Let's begin with the surface our binder covers: a stretch of helix and the loops nearby, where aromatic side chains sit among charged and polar ones. It belongs to an XRE family transcriptional regulator, and the binder is a nanobody.

Here is the target: MNKNKLVSKMKWFGDRNEDLAEAIGISPQRFSAKLNGTGGAEFTMSEIRAIKIRYNLTAEEVDEIFFCE

And here is the starting design: QVQLVETGGGLVQAGGSLRLSCAASGSTSSLRTVGWFRQAPGKEREFVATIRWRNGRTYYADSVKGRFTISRDNGKNMVYLQMHSLKPEDTAIYYCAATTTTPTTRNNPEAYWGQGTQVTVSS

The two are predicted to dock like this:
Amino acid sequence: MNKNKLVSKMKWFGDRNEDLAEAIGISPQRFSAKLNGTGGAEFTMSEIRAIKIRYNLTAEEVDEIFFCE
Amino acid sequence: QVQLVETGGGLVQAGGSLRLSCAASGSTSSLRTVGWFRQAPGKEREFVATIRWRNGRTYYADSVKGRFTISRDNGKNMVYLQMHSLKPEDTAIYYCAATTTTPTTRNNPEAYWGQGTQVTVSS
């Protein structure tokens, strides 16, 4: 997952960690762990889908954020 | 619905300055962010700057940091992009863009775009 690309989307849409965490149904602590990869934490496919819908991400953007680098 | 109208584009020499304005109208009580994107011919639209409506927090693309300043006038629903030290590579159509949402997570944010204003920086 590319943290910088996700954070850039969050800044454009005006979301803090707690805002996006709430939108995808997880605690801010769980969100932070997934964002930073703490303990191997990753977003689930349902969470990725929720982020895609929230930001109206294209397929390329989903790939670049979640499935590259 | 939010309507955005850009003004202030034009031709300027390298090293010069220009100020873009964006007037927001319609359902402006739901504004979350307002910002600027630009698109040069044959290139993808790229982020320039944004300002969060509630607290005035700003973010800039690295390519414009220190040269461009985004500001707002909430009383008039106006957003400004002050551009200094302009370079030929800043030549693009500049779009005002806004996101809207409630503060809750129930509604996904929506994005609205202006028609764009041309900025041309001659060398």

Every structure, gain, loss and tie you will meet is a computational estimate, with nothing measured. Residues are numbered sequentially along each chain, without an antibody numbering scheme. All changes are in the binder, and each variant is built on and compared with the working design, the best so far. The starting design has no reliably predicted position on the target.

The T33M+Y59F variant probably binds more strongly. A definite pose emerges, with Met33 in CDR1 against the target's Gly14, and Phe59 in CDR2 against its Lys11 and Gly14. Glycine leaves the backbone accessible, and these nonpolar side chains plausibly cover it well, though we cannot separate their contributions. This becomes the working design.

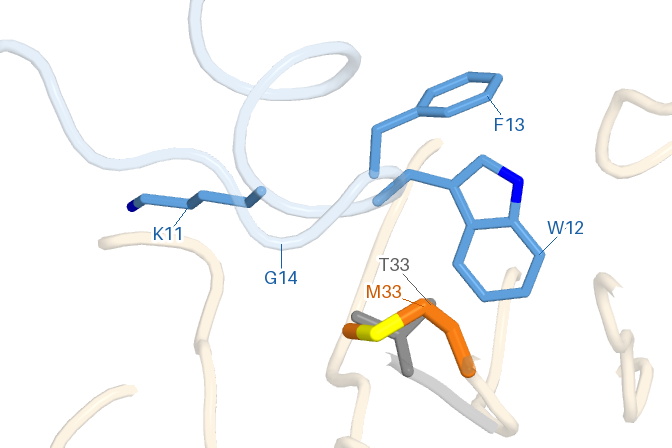
T33M, with the old side chain in gray, the new one in orange, and target residues Lys11, Trp12, Phe13 and Gly14 in blue. Throughout, dashed lines are the polar contacts of just the one model drawn; the description keeps to bonds found in a majority of the models.

If the binder undergoes M33N+F59Y+R106P+P109L, its complex is predicted to form less readily. Met33 and Phe59, which cover the target's Gly14, both turn more polar. In CDR3, Arg106 had rested on the target's Asn56 and Pro109 had grazed its Phe13. The pose becomes uncertain, perhaps from losing methionine's packing, and we keep the working design.

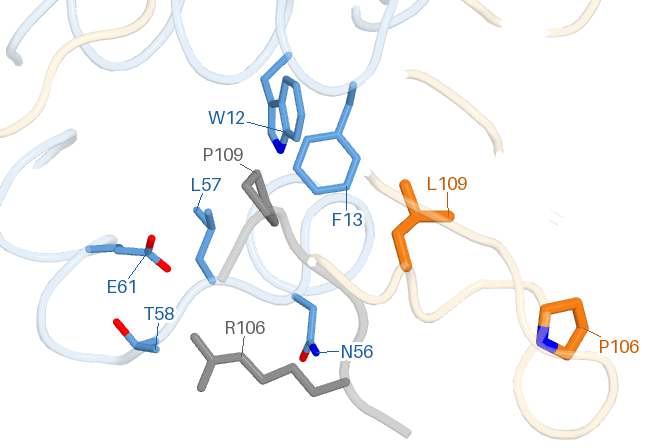
P109L and R106P, overlaid on the earlier pose, with target Trp12, Phe13 and Asn56.

The binder bearing V34D+G35E+F59I is expected to stick far worse than the working design. Val34 and Gly35 sit at the edge of the target's Trp12, where acids may be costly to bury. Isoleucine also removes the flat ring lying on the target's Lys11 and Gly14. No dependable pose remains.

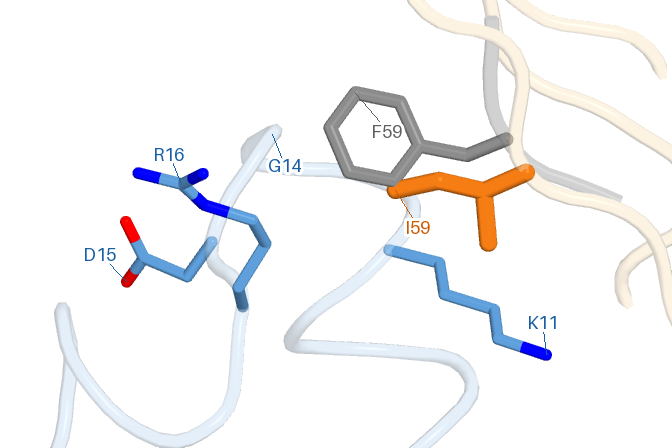
F59I, overlaid on the earlier pose, with target Lys11, Gly14, Asp15 and Arg16.

The V34L+R57H+A98M+E110L variant probably binds much less strongly. Replacing Arg57 should ease repulsion from the target's Arg16, yet the model cannot place the binder. Val34 and Ala98, both brushing the target's Trp12, grow larger and may crowd it, while Glu110 loses its charge beside the target's Lys9.

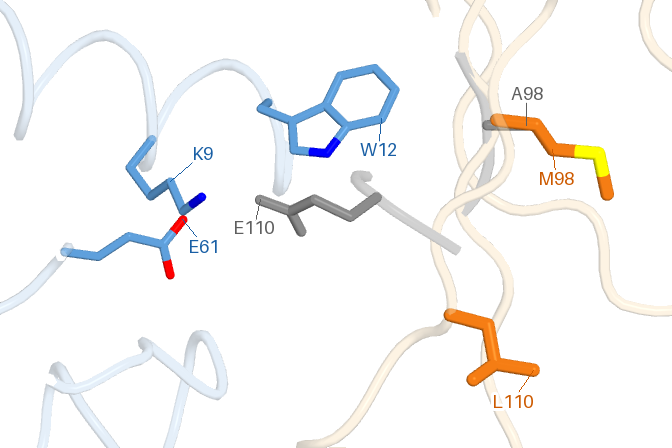
E110L and A98M, overlaid on the earlier pose, with target Lys9, Trp12 and Glu61.

With R52Y+F59W+E110M, the complex should form far less readily, by prediction. Arg52 had donated a hydrogen bond to the target's Gly14 backbone, and Phe59 had packed against the same residue. Bulkier rings may not fit there, and the acid near the target's Lys9 goes too. Again the pose is unresolved.

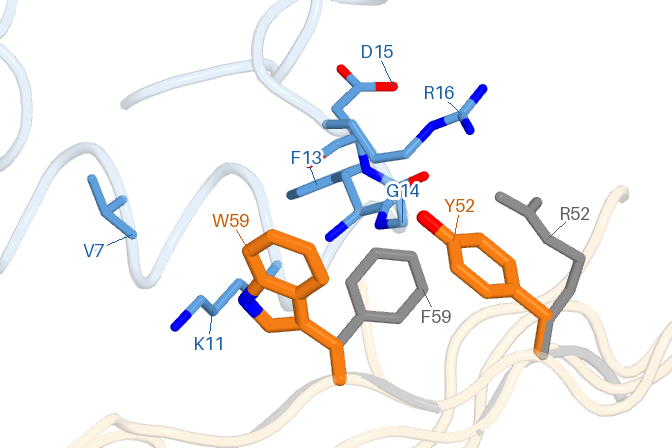
F59W and R52Y, overlaid on the earlier pose, with target Lys11, Phe13, Gly14 and Arg16.

The binder bearing G35I+R106S+P109I sticks far worse in the model, with no settled pose. Isoleucine puts a branched side chain where glycine had none, beside the target's Trp12, so crowding is plausible. The changes also replace Arg106, which lay on the target's Asn56, and Pro109, which skimmed its Phe13.

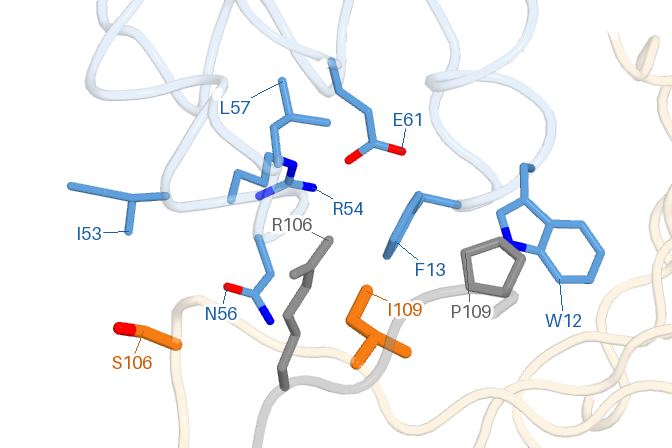
P109I and R106S, overlaid on the earlier pose, with target Trp12, Phe13 and Asn56.

The T99L+N108R+P109L variant probably binds much more strongly. Thr99 had packed against the target's Trp12; Leu99 reaches Phe13 as well. Leu109 packs on that same phenylalanine, which proline only grazed, and Met33 joins in. Burying these rings under nonpolar side chains seems to outweigh losing Arg32's hydrogen bond to the target's Phe13 backbone. Arg108 gives up asparagine's faint contact with the target's Asn56 and finds no steady partner. We carry all three changes forward.

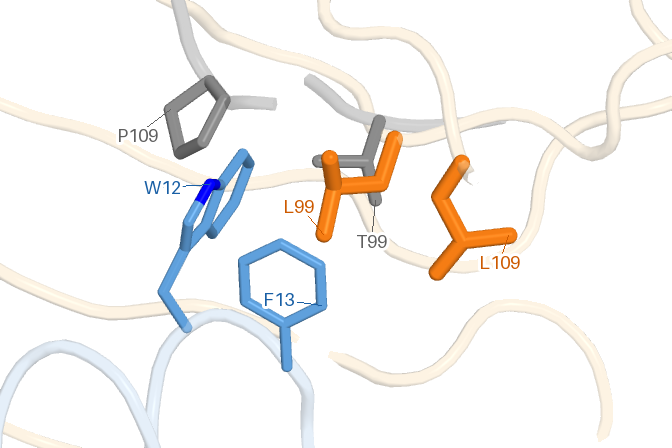
T99L and P109L with target Trp12 and Phe13.

If the binder undergoes V34I+R52S+R57K+L99Y, we expect its complex to form far less readily. Serine is probably too short for Arg52's bond to the target's Gly14, and tyrosine may overfill Leu99's place against Trp12 and Phe13. Lys57 keeps a positive charge where arginine faced the target's Arg16, and Ile34 adds bulk near its Trp12. The pose loses definition.

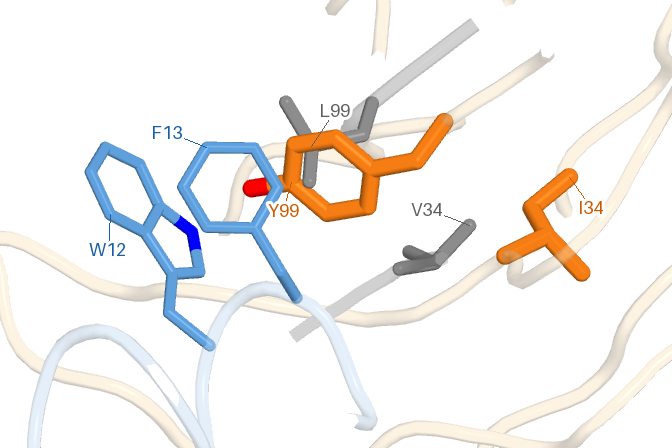
L99Y and V34I with target Trp12 and Phe13.

The binder bearing F59Y+T101P+R106P is predicted to stick about as well as the working design. Tyr59 preserves the packing on the target's Lys11 and Gly14 and adds a hydrogen bond to the Gly14 backbone, without evident net benefit. Positions 101 and 106 have no steady contact before or after. So either ring can apparently serve at 59, and we stay with phenylalanine and the rest of the working design.

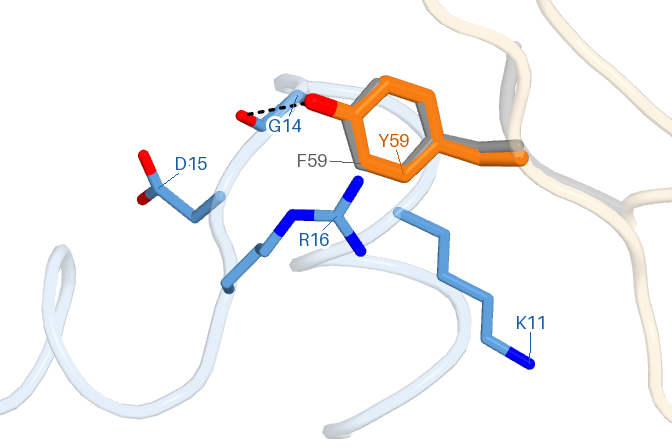
F59Y with target Lys11, Gly14, Asp15 and Arg16.

The R57K+A97L+R108L variant probably binds much less strongly, and has no trustworthy pose. Ala97 packs directly against the target's Trp12, so leucine may take space the ring needs. Lys57 retains the positive charge that faced the target's Arg16, and Arg108 had no steady contact to lose.

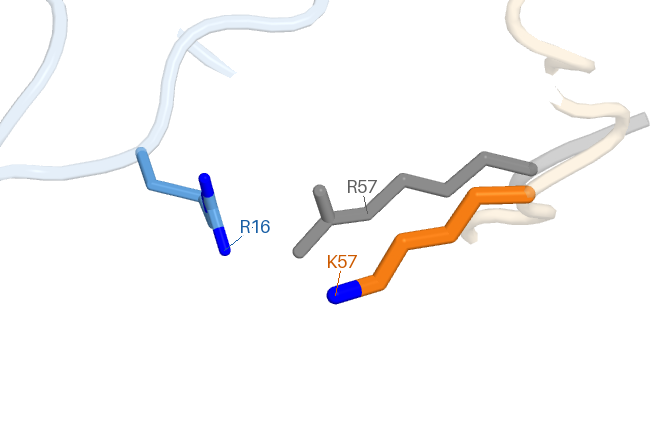
R57K with target Arg16.

Given R32Y+R57Q+R106P+A111E, the complex is predicted to form more readily. Neutral Gln57 only brushes the target's Arg16, where arginine had pressed like charge against like. Glu111 hydrogen-bonds to the target's Trp12, and Tyr32 lightly touches its Phe13, both from positions that had no steady contact. Pro106 stays clear of the target. Less repulsion and a new bond could each help, and all four changes enter the working design.

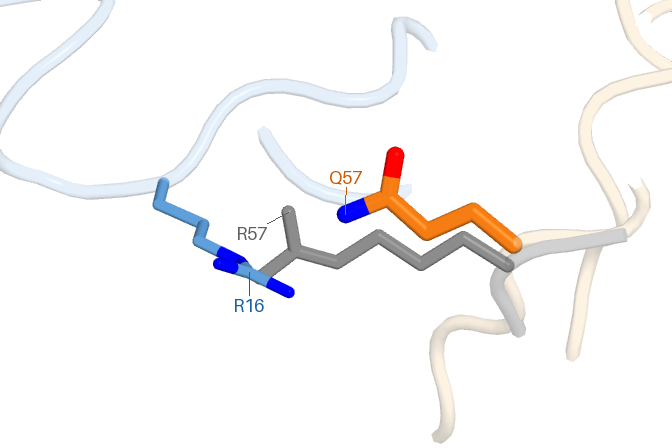
R57Q with target Arg16.

The binder bearing Y32F+F59N+A97W is expected to stick far worse. Position 32, barely reaching the target's Phe13, loses just a hydroxyl. The likelier trouble is that asparagine removes the ring covering the target's Lys11 and Gly14, while tryptophan replaces a tiny side chain right against its Trp12. No clear pose survives.

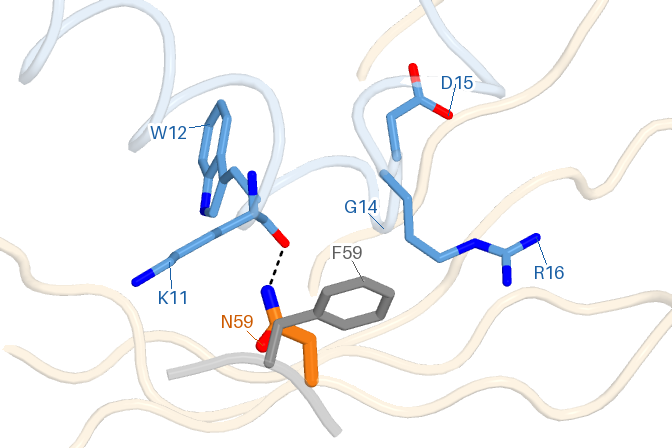
F59N with target Lys11, Trp12, Gly14 and Arg16.

The R52L+F59L+L109M variant probably binds much less strongly, leaving the pose undetermined. Leucine's side chain cannot make Arg52's hydrogen bond to the target's Gly14, and at 59 it lacks phenylalanine's flat face. Methionine also replaces the leucine packed on the target's Phe13. Being nonpolar, it seems, is not enough.

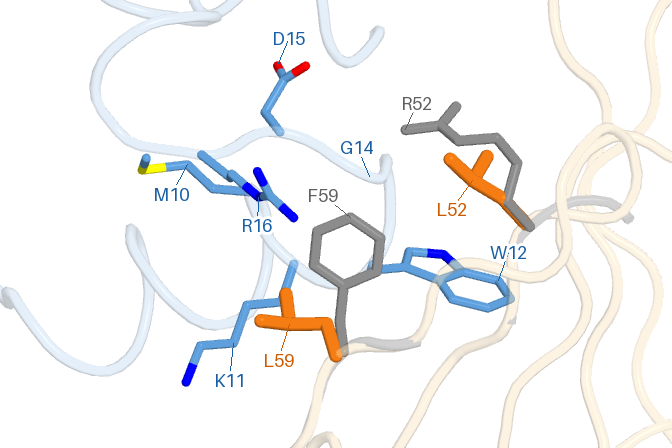
F59L and R52L, overlaid on the earlier pose, with target Lys11, Trp12, Gly14 and Arg16.

If the binder undergoes G35E+R52E+A98P+E111Q, its modelled complex forms far less readily. Beside the target's Trp12, position 35 gains an acid, proline constrains the backbone at 98, and the hydrogen-bonding Glu111 loses its charge. Glu52 cannot donate arginine's bond to the target's Gly14. Any of these could explain why the pose is lost.

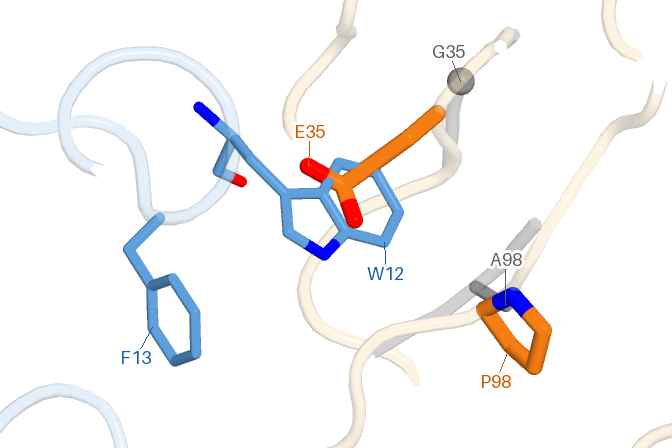
G35E and A98P, overlaid on the earlier pose, with target Trp12 and Phe13.

The binder bearing Y32S+R52N is predicted to stick worse than the working design. Here a pose persists, so we can see what goes: the light touch on the target's Phe13, the bond to its Gly14 backbone, and framework Phe47's packing on its Ser8. Asparagine can donate hydrogen bonds, but presumably lacks arginine's reach.

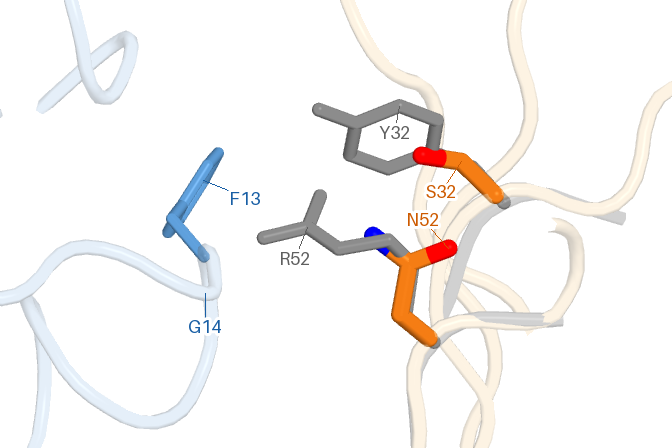
R52N and Y32S with target Phe13 and Gly14.

The F59Y+L99Y variant probably binds much less strongly, with no convincing pose. Tyr59 was tolerated against the target's Lys11 and Gly14 in an earlier design, so suspicion falls on Tyr99. Its rigid, hydroxyl-tipped ring may not fit where leucine nestles against the target's Trp12 and Phe13.

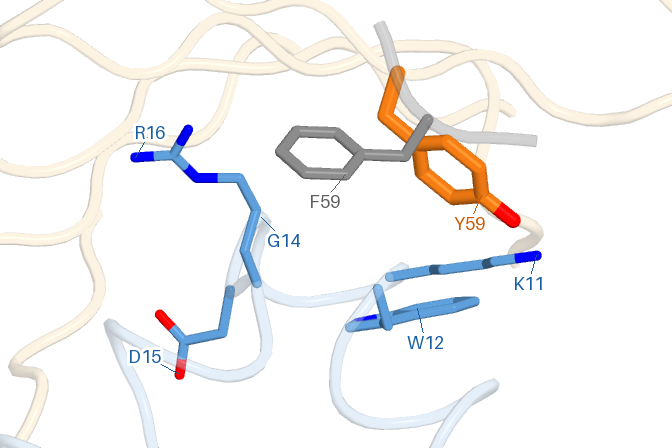
F59Y with target Lys11, Trp12, Gly14 and Arg16.

With Y32R+A98H+R108M+E111D, the complex is expected to form far less readily. Histidine adds bulk at the edge of the target's Trp12, and aspartate may be too short to keep Glu111's bond to it. Tyr32 and Arg108 had only glancing contacts, with the target's Phe13 and Asn56 respectively. Without a reliable pose, we cannot single out a cause.

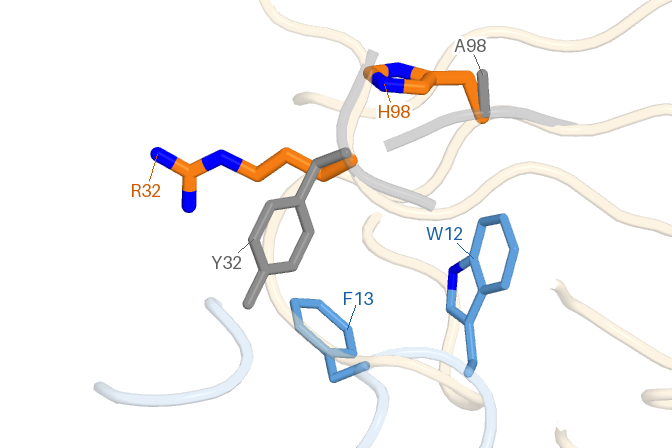
Y32R and A98H, overlaid on the earlier pose, with target Trp12 and Phe13.

The best design overall therefore carries R32Y+T33M+R57Q+Y59F+T99L+R106P+N108R+P109L+A111E. It has a confidently modelled interface and is predicted to bind far better than the start.

Its sequence is: QVQLVETGGGLVQAGGSLRLSCAASGSTSSLYMVGWFRQAPGKEREFVATIRWRNGQTFYADSVKGRFTISRDNGKNMVYLQMHSLKPEDTAIYYCAALTTTPTTPNRLEEYWGQGTQVTVSS

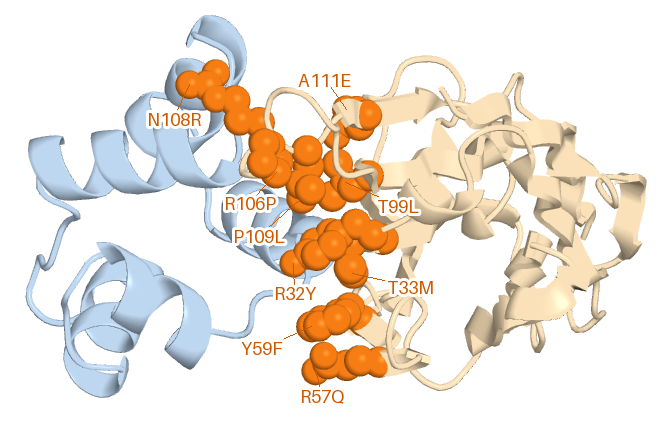
The whole final complex, with the target in pale blue, the binder in pale orange, and side chains that differ from the start as orange spheres.

So what does this target want? The predictions favor, above all, a fitted nonpolar cover for its Trp12 and Phe13. The binder's Phe37, Phe47, Thr50, Ala97 and Leu99 pack around the tryptophan, with Glu111 supplying a hydrogen bond, while Met33, Leu99 and Leu109 cover the phenylalanine. At the target's Gly14, they favor methionine at binder position 33, an arginine at 52 that reaches the backbone, and phenylalanine or tyrosine at 59.

Around that core, the binder's framework meets the target's lysines: Asp62 forms a salt bridge with Lys11, the Tyr60 backbone hydrogen-bonds to it, and Glu44 pairs with Lys5, although it also lies near the target's like-charged Glu64. Opposite the target's Arg16, the favored design has a neutral glutamine at 57.

The predictions argue against enlarging binder positions 34, 35, 97 and 98 or putting acids at 34 and 35, and against tyrosine at 99, replacing Arg52, or using tryptophan or a nonaromatic residue at 59. Because the changes came in groups, these are inferences from patterns, but together they favor leaving room for the target's rings and packing closely around them.